Biochemist: This site sets a mixed chemical problem. A target helix presents greasy Ile72 beside His75 and the positively charged Arg76, while a neighbouring strand offers backbone hydrogen bonds between arginines 96 and 98. A binder has to cover oil, answer charge and line up with a strand all at once. The target is a Bola-like protein from Basidiomycota, and the binder is a nanobody. Both are numbered sequentially along the chain shown.
Target sequence: MSDSAAASGSGSITASIKHKLTSSLQPTKLEVRNDSAKHAHHAAMVAQGGGSGETHFFVEITSPAFEGKTQIARHRQINTLLSDEFDRGLHALSIRARTPAEQAKAEAAAVP
Starting nanobody: QVQLQESGGGLVQAGGSLRLSCTASGRTSDIESMGWFRQAPGKDREFVAAISVPDGPPDNAGSVKGRFTISRDNAKNTVYLQMNSLKPEDTAVYYCAALGLLSPTDQIYKFYWGQGTQVTVSS

Computed backbone of the complex, before any changes:
């Protein structure tokens, strides 16, 4: 049994994030992970009408669109694209945002 | 986690001034930048201004350059947005935002939003 069986792979916020980031940034790598089930306050947020229960995400994205941009600028760009998702209940977003060159360097450094 | 609380919004006449405040609480030691976005009805959120914390220069959007000034009080984990020469087009919900560095070696950051404060500029 998958340990993340409670996590939705097809939730409306998840699909929105994937679609917008793919369309706008043409990533060479994109992973979107719903981490909402790991937070103790999830049930309270749903009971208060705080959205779809998809509140906490991790995004890993590698894109040539980030070339020449600082991490602050990359994160601004991503969070501006996701304005609607924050209005719909996205509360927290953790992001790894790299250029293809940075990703290649990180992968080379991870070789034992 | 980090919580952000905005204050200082309201109704003001064109040409007037307002000062917004945003205080961060919780796990604030990882915050590297705080700033402001705004969202007018029917539009996406627009970057307004940000400042690196604890040190670093401000960065303002071109649309507000010369009129808005961002500043910080590191002891209070607070940033301020001084808005002068306000125009009706500045009417929006203003959101505080913070960027925290979670893992320097993995380059993982977390972006936090406040609940927003309404600024209405009448002609």
């Amino acid at each position: 049994m998958s340990d993340s069986a409670a996590a939705s792979g097809s939730g409306s916020i998840t699909a929105s994030i994937k679609h917008k980031l793919t369309s706008s940034l043409q990533p060479t790598k994109l992973e979107v992970r719903n981490d909402s089930a790991k937070h103790a306050h999830h049930a309270a947020m749903v009971a208060q009408g705080g959205g779809s229960g998809e509140t906490h995400f991790f995004v890993e994205i590698t894109s040539p669109a980030f070339e020449g941009k600082t991490q602050i600028a990359r994160h601004r760009q991503i969070n501006t694209l996701l304005s609607d998702e924050f209005d719909r209940g996205l509360h927290a977003l953790s992001i790894r945002a790299r250029t293809p060159a940075e990703q290649a360097k990180a992968e080379a450094a991870a070789v034992p | 986690q980090v919580q952000l609380q905005e204050s200082g919004g309201g109704l003001v006449q064109a040409g007037g001034s307002l000062r917004l405040s945003c205080t961060a609480s919780g796990r604030t030691s990882d915050i590297e930048s705080m700033g402001w976005f705004r969202q007018a009805p029917g539009k996406d959120r627009e970057f307004v201004a940000a400042i690196s914390v604890p040190d670093g220069p401000p960065d303002n959007a071109g649309s507000v350059k010369g009129r808005f000034t961002i500043s910080r009080d590191n002891a209070k984990n607070t940033v301020y947005l001084q808005m002068n020469s306000l125009k009706p087009e500045d009417t929006a919900v203003y959101y505080c935002a913070a960027l925290g560095l979670l893992s320097p070696t993995d380059q993982i950051y977390k972006f936090y939003w406040g609940q927003g404060t309404q600024v209405t500029v009448s002609s």

Structural biologist: The structures and the binding changes discussed here are predictions from a computational model, not experimental measurements. In the starting complex, the nanobody's CDR3 does most of the work. Its Tyr109 and Phe111 pair backbone to backbone with the target's Ile95 and Leu93, and its Leu99 covers Ile72 and His75.

Biochemist: Take serine 33 to tyrosine in CDR1 with aspartate 59 to phenylalanine in CDR2. How does that variant fare?

Structural biologist: It ranks about level with the parent sequence, which stays as it is. Ser33 rests on the target's Ile72, and Tyr33 does too. Asp59 gives up a salt bridge with Arg76, while Phe59 lies against Ile72 instead. Phe111 also loses its backbone bond to Leu93. Perhaps the added greasy contact roughly offsets the lost charge pair.

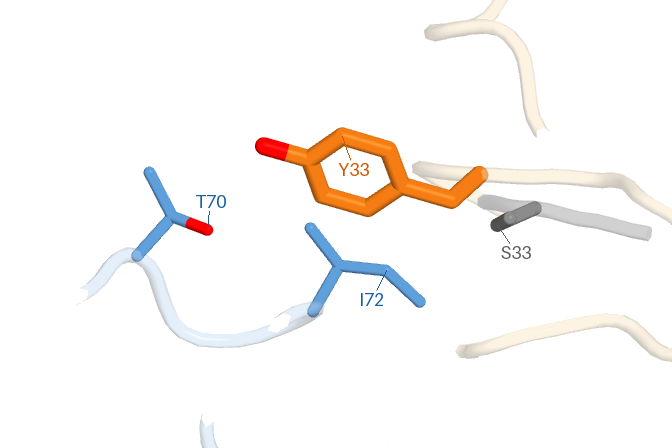
Serine 33 to tyrosine, drawn with the target's Thr70 and Ile72; the old side chain is gray, the new one orange and the target's residues blue. Throughout, dashed lines are the polar contacts of just the one model drawn; only those that persist from model to model count as bonds in the text.

Biochemist: Next, serine 33 to aspartate, plus tyrosine 109 to phenylalanine in CDR3.

Structural biologist: That ranks worse, so the parent sequence is unchanged. Tyr109 had packed against Gln71 and His75 and paired with Ile95's backbone. The model can't place either new side chain reliably, so their contacts are unknown. One plausible inference is that a charged aspartate suits oily Ile72 poorly.

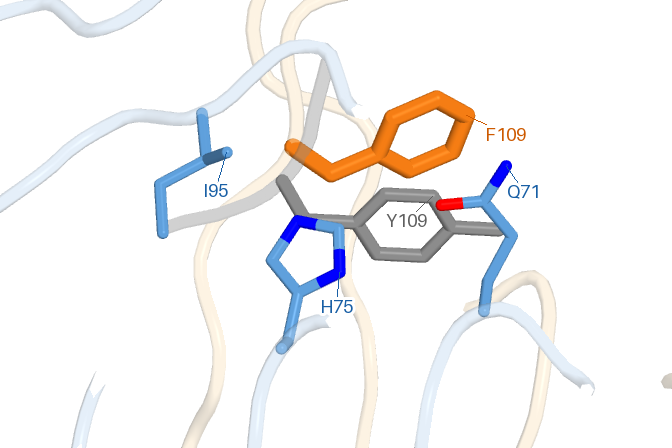
Tyrosine 109 to phenylalanine, drawn with the target's Gln71, His75 and Ile95.

Biochemist: What about serine 52 to arginine in CDR2 together with leucine 99 to alanine in CDR3?

Structural biologist: The variant ranks worse and is set aside. Ser52 only grazes Ile72, whereas Leu99 covers both Ile72 and His75. Neither replacement has a dependable position. Alanine is probably too small to cover what leucine covers, though arginine 52 may share the blame.

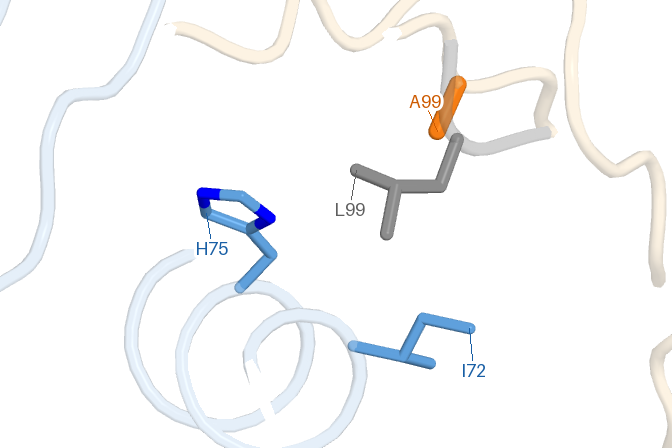
Leucine 99 to alanine, drawn with the target's Ile72 and His75.

Biochemist: Now serine 33 to lysine and serine 52 to phenylalanine.

Structural biologist: This one also ranks worse, and the parent sequence holds. Both new side chains do reach Ile72, and the nanobody's Trp113 gains contact with Asn79. But Lys33 sits close to Arg76, and two positive charges there likely repel, which may outweigh the extra packing.

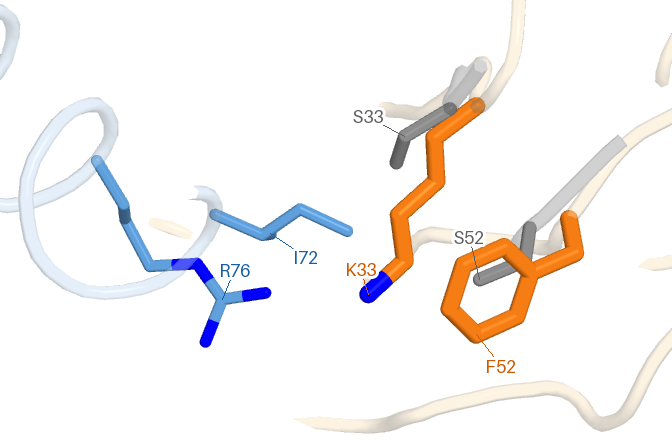
Serine 33 to lysine and serine 52 to phenylalanine, drawn with the target's Ile72 and Arg76.

Biochemist: Consider three substitutions: serine 52 to aspartate, leucine 99 to phenylalanine and phenylalanine 111 to isoleucine, the last also in CDR3.

Structural biologist: It ranks far worse, so nothing carries forward. Leu99's cover over Ile72 and His75 is put at risk, as are Phe111's packing on Asn79 and its backbone pairing with Leu93. None of the three new residues is placed with confidence, so the contacts can't say which one does the damage.

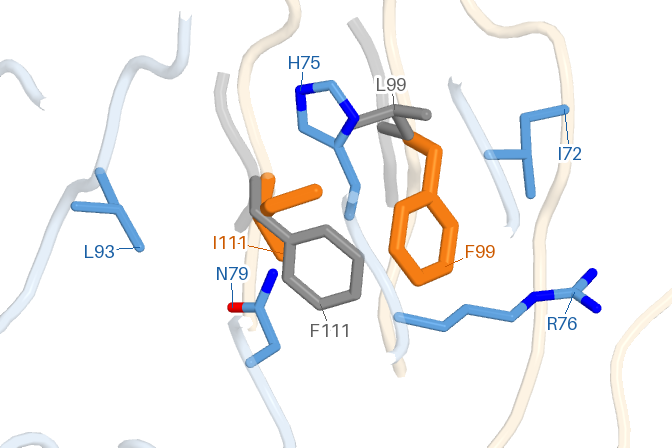
Leucine 99 to phenylalanine and phenylalanine 111 to isoleucine, drawn with the target's Ile72, His75, Arg76, Asn79 and Leu93.

Biochemist: And serine 33 to valine, serine 52 to aspartate and phenylalanine 111 to leucine, leaving Leu99 alone?

Structural biologist: Still worse in rank, though not by as much, and the parent sequence stands. Again the model offers no trustworthy placement for the new side chains. Aspartate 52 recurs here, and a charge beside Ile72 may be unwelcome, but this variant doesn't isolate it.

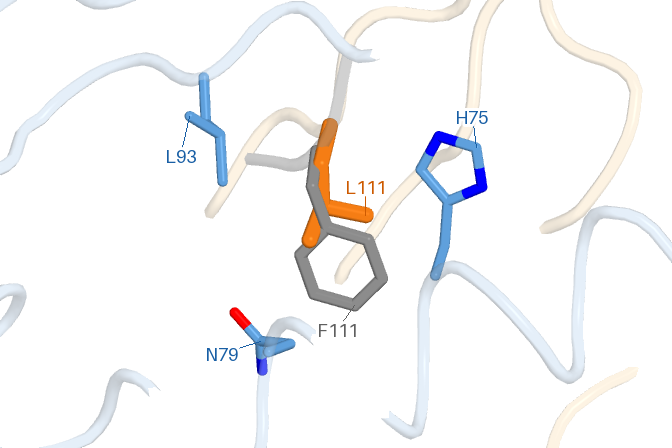
Phenylalanine 111 to leucine, drawn with the target's His75, Asn79 and Leu93.

Biochemist: Try glutamine 107 to aspartate with phenylalanine 111 to methionine, both in CDR3.

Structural biologist: This variant ranks better and becomes the parent sequence, so Asp107 and Met111 are carried forward. Gln107 had a hydrogen bond to Arg98; Asp107 forms a salt bridge with it. Met111 gives up the backbone bond to Leu93 but packs on His75 as well as Asn79. Nearby, Trp113 shifts from Phe86 to Asn79, and Arg45 no longer packs on Ser83. Matching Arg98's positive charge with a negative one probably helps, though the two substitutions are not separated.

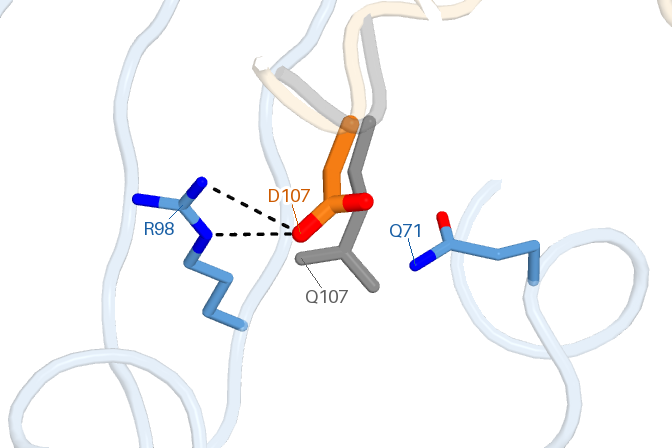
Glutamine 107 to aspartate, drawn with the target's Gln71 and Arg98.

Biochemist: On that new parent, serine 33 to aspartate, serine 52 to isoleucine and lysine 110 to glutamine, the last in CDR3.

Structural biologist: It ranks worse, and the parent sequence keeps its place. Asp33 touches Ile72 and gains a salt bridge with Arg76, and Ile52 reaches Ile72 as well. Lys110 had packed on Ala92, where Gln110 makes only light contact with Ala92, Leu93 and Ser94. Arg76 already has an acidic partner in Asp59, so a second may add little.

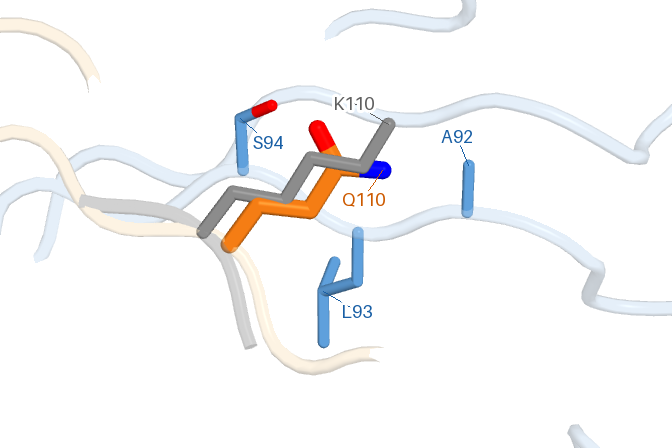
Lysine 110 to glutamine, drawn with the target's Ala92, Leu93 and Ser94.

Biochemist: Then three changes in CDR3: leucine 99 to asparagine, aspartate 107 to glutamate and isoleucine 108 to valine.

Structural biologist: The variant ranks far worse and is dropped. In the parent, Leu99 covers Ile72 and His75, Asp107 pairs with Arg98, and Ile108 packs on Phe58 and Arg96. No new position is reliable. Polar asparagine is a likely poor match for Ile72, but the blame can't be divided.

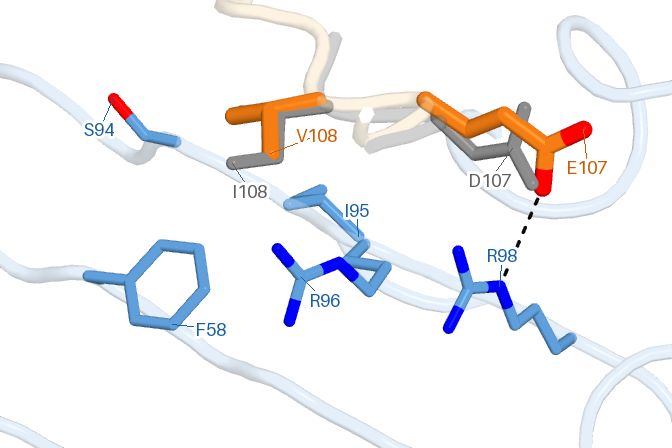
Isoleucine 108 to valine and aspartate 107 to glutamate, drawn with the target's Phe58, Ser94, Ile95, Arg96 and Arg98.

Biochemist: How about aspartate 107 to serine, isoleucine 108 to tryptophan and tyrosine 109 to arginine?

Structural biologist: Worse in rank, so the parent sequence remains. Trp108 spreads across more of the target, from Phe58 to Glu60 and from Ser94 to Arg96. Arg109 keeps tyrosine's contacts with Gln71 and His75 and the backbone pairing with Ile95. Ser107, however, merely brushes the strand. Losing the charge pair with Arg98 is a reasonable suspect.

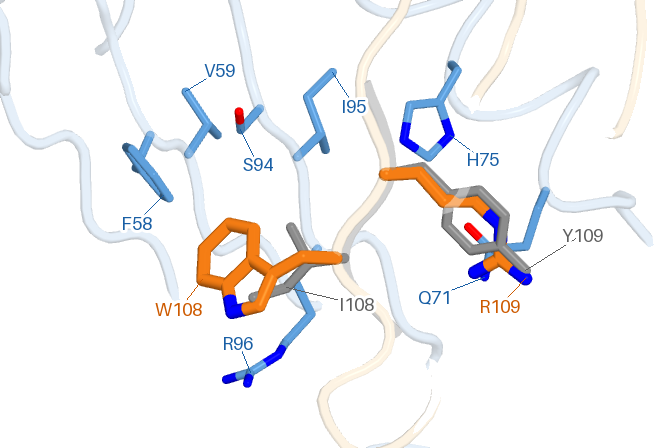
Isoleucine 108 to tryptophan and tyrosine 109 to arginine, drawn with the target's Phe58, Val59, Gln71, His75, Ser94, Ile95 and Arg96.

Biochemist: Now serine 33 to phenylalanine, alanine 50 to lysine in CDR2 and lysine 110 to isoleucine.

Structural biologist: It ranks worse, leaving the parent sequence as it was. Phe33 stays on Ile72, and Ile110 moves from Ala92 to Ser94. Arg45 regains Ser83, and Trp113 gains Phe86 and a hydrogen bond to Asn79. Yet Lys50, packed on Ile72, crowds Arg76 with like charge, and Asp59 loses its salt bridge to that arginine. That charge clash probably costs more than the new contacts repay.

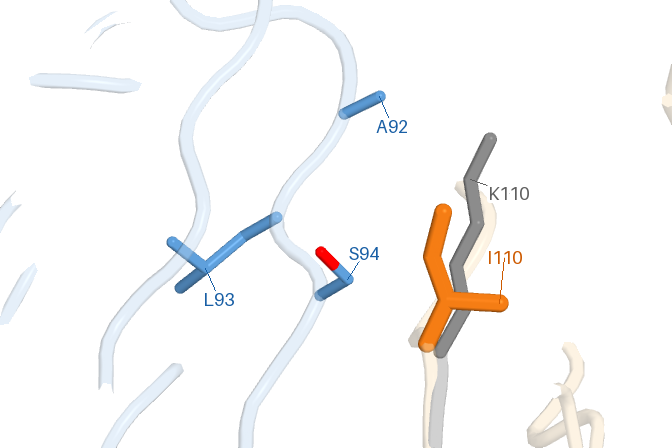
Lysine 110 to isoleucine, drawn with the target's Ala92, Leu93 and Ser94.

Biochemist: Serine 33 to aspartate again, now with aspartate 106 to glutamate in CDR3?

Structural biologist: That ranks worse too, and is not kept. Asp33 rests on Ile72, this time without a salt bridge. The backbone of residue 106 bonds to both Arg96 and Arg98 in the parent, but only to Arg96 here. A charge set against greasy Ile72 may be part of the cost, though glutamate 106 could share it.

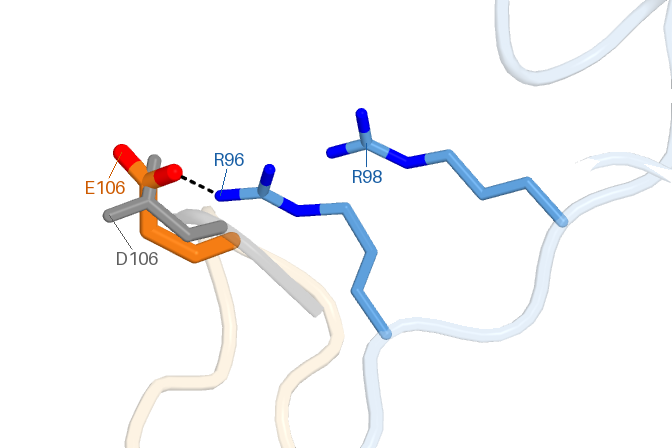
Aspartate 106 to glutamate, drawn with the target's Arg96 and Arg98.

Biochemist: What of aspartate 107 to glutamate with tyrosine 109 to valine?

Structural biologist: It ranks far worse, and the parent sequence stays. Both new residues lack a confident placement. Valine is smaller than tyrosine and has no aromatic ring, so it probably covers Gln71 and His75 less well, though glutamate 107 could contribute.

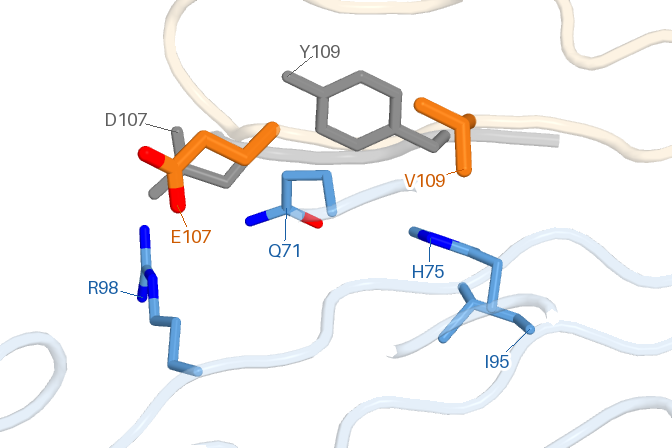
Tyrosine 109 to valine and aspartate 107 to glutamate, drawn with the target's Gln71, His75, Ile95 and Arg98.

Biochemist: Isoleucine 108 to lysine, with tyrosine 109 to phenylalanine.

Structural biologist: The pair ranks worse and goes no further. Phe109 retains every contact listed for Tyr109. Lys108 still packs on Phe58 but gives up Arg96 and comes near the target's Arg33. Repulsion between those positive charges is the likelier cost.

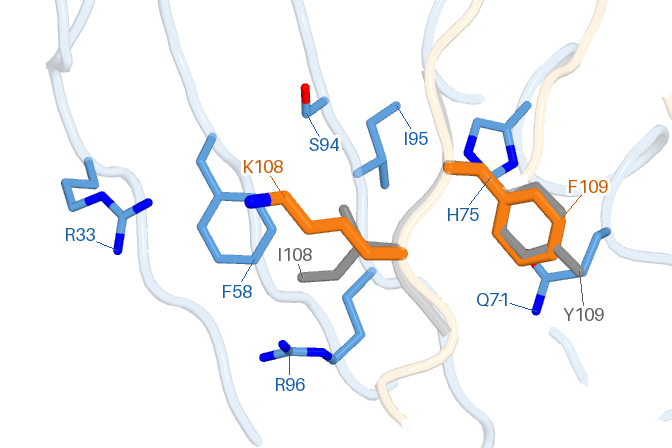
Tyrosine 109 to phenylalanine and isoleucine 108 to lysine, drawn with the target's Arg33, Phe58, Gln71, His75, Ser94, Ile95 and Arg96.

Biochemist: And leucine 102 to histidine, tyrosine 109 to threonine and methionine 111 to histidine, all in CDR3?

Structural biologist: Far worse in rank, so all three are discarded. Leu102 has only a faint touch on Ser94, but Tyr109 and Met111 both pack on the helix. The new side chains have no dependable positions. Small threonine probably can't replace tyrosine's broad ring, though the variant doesn't test it alone.

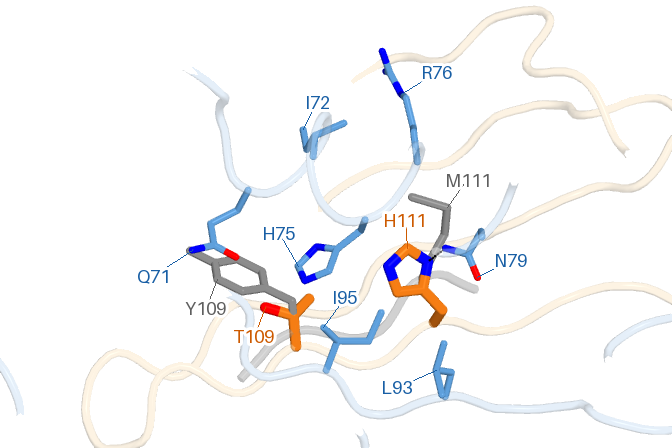
Tyrosine 109 to threonine and methionine 111 to histidine, drawn with the target's Gln71, Ile72, His75, Arg76, Asn79, Leu93 and Ile95.

Biochemist: Next come serine 33 to glycine, proline 57 to arginine in CDR2 and proline 104 to arginine in CDR3.

Structural biologist: This variant ranks far better and becomes the parent sequence, carrying Gly33, Arg57 and Arg104 forward. The contacts don't explain it. Gly33 touches Ile72 more lightly than serine did, and positions 57 and 104 have no steady target contact before or after. Which substitution matters remains open.

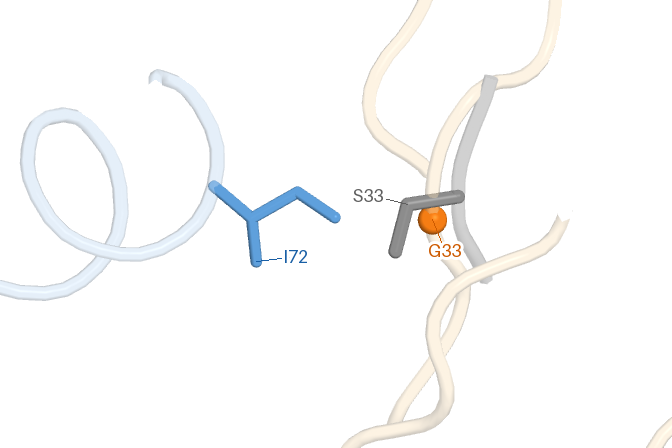
Serine 33 to glycine, drawn with the target's Ile72.

Biochemist: On this parent, glycine 33 to aspartate, aspartate 106 to glutamate and lysine 110 to glutamine.

Structural biologist: It ranks worse, so the parent sequence is retained. By contacts alone it gains: Asp33 packs on Ile72 and pairs with Arg76, Glu106 keeps its backbone bonds and adds a salt bridge with Arg96, and Ile108 packs on Arg96. Gln110 brushes the same residues as Lys110. The one listed loss is Gln39's hydrogen bond to Asp87, which may not be the whole story.

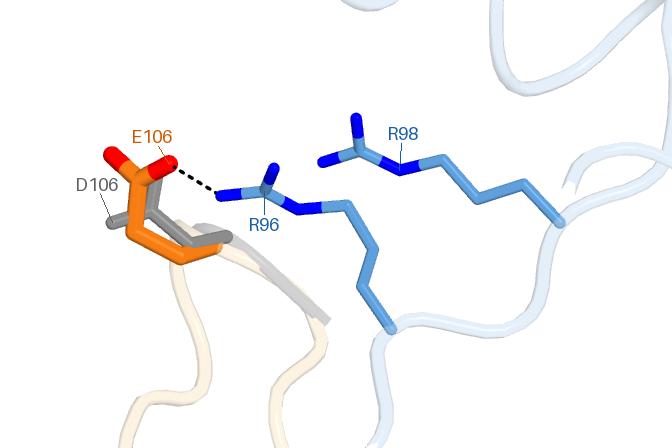
Aspartate 106 to glutamate, drawn with the target's Arg96 and Arg98.

Biochemist: Which sequence stands as the overall best?

Structural biologist: The one with Gly33, Arg57, Arg104, Asp107 and Met111, which ranks far better than the starting nanobody.
Best design: QVQLQESGGGLVQAGGSLRLSCTASGRTSDIEGMGWFRQAPGKDREFVAAISVPDGRPDNAGSVKGRFTISRDNAKNTVYLQMNSLKPEDTAVYYCAALGLLSRTDDIYKMYWGQGTQVTVSS

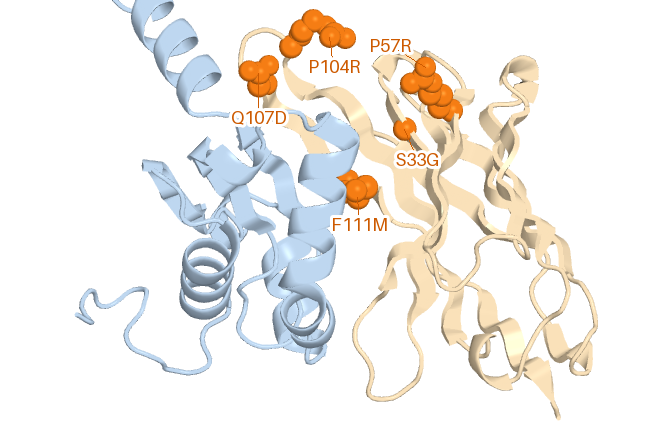
The whole final complex, with the target pale blue, the binder pale orange and the side chains that differ from the start shown as orange spheres.

Biochemist: So what does this target want from a binder?

Structural biologist: The predictions favor a CDR3 that covers the helix and follows the strand. Position 99 wants leucine over Ile72 and His75; variants with alanine, phenylalanine or asparagine there all rank lower. Position 109 favors tyrosine, with the small valine and threonine appearing in variants that fall far. Position 108 suits a greasy, mid-sized isoleucine against Phe58.

Biochemist: And the charges?

Structural biologist: Aspartate 107 facing Arg98 looks favorable, and aspartate 106 is best left alone, since both variants with glutamate there rank worse. Aspartate 59 pairs with Arg76, though losing it alongside tyrosine 33 costs nothing overall. Avoid lysine near Arg76 or the target's Arg33. At position 111, methionine appears in the better design, while isoleucine, leucine and histidine appear in poorer ones. At position 33, glycine comes with the large gain, and every variant with aspartate ranks worse, even with an added salt bridge. These substitutions came in combinations, so each lesson is a lean, not a proof. Extra contacts alone don't predict a better rank here.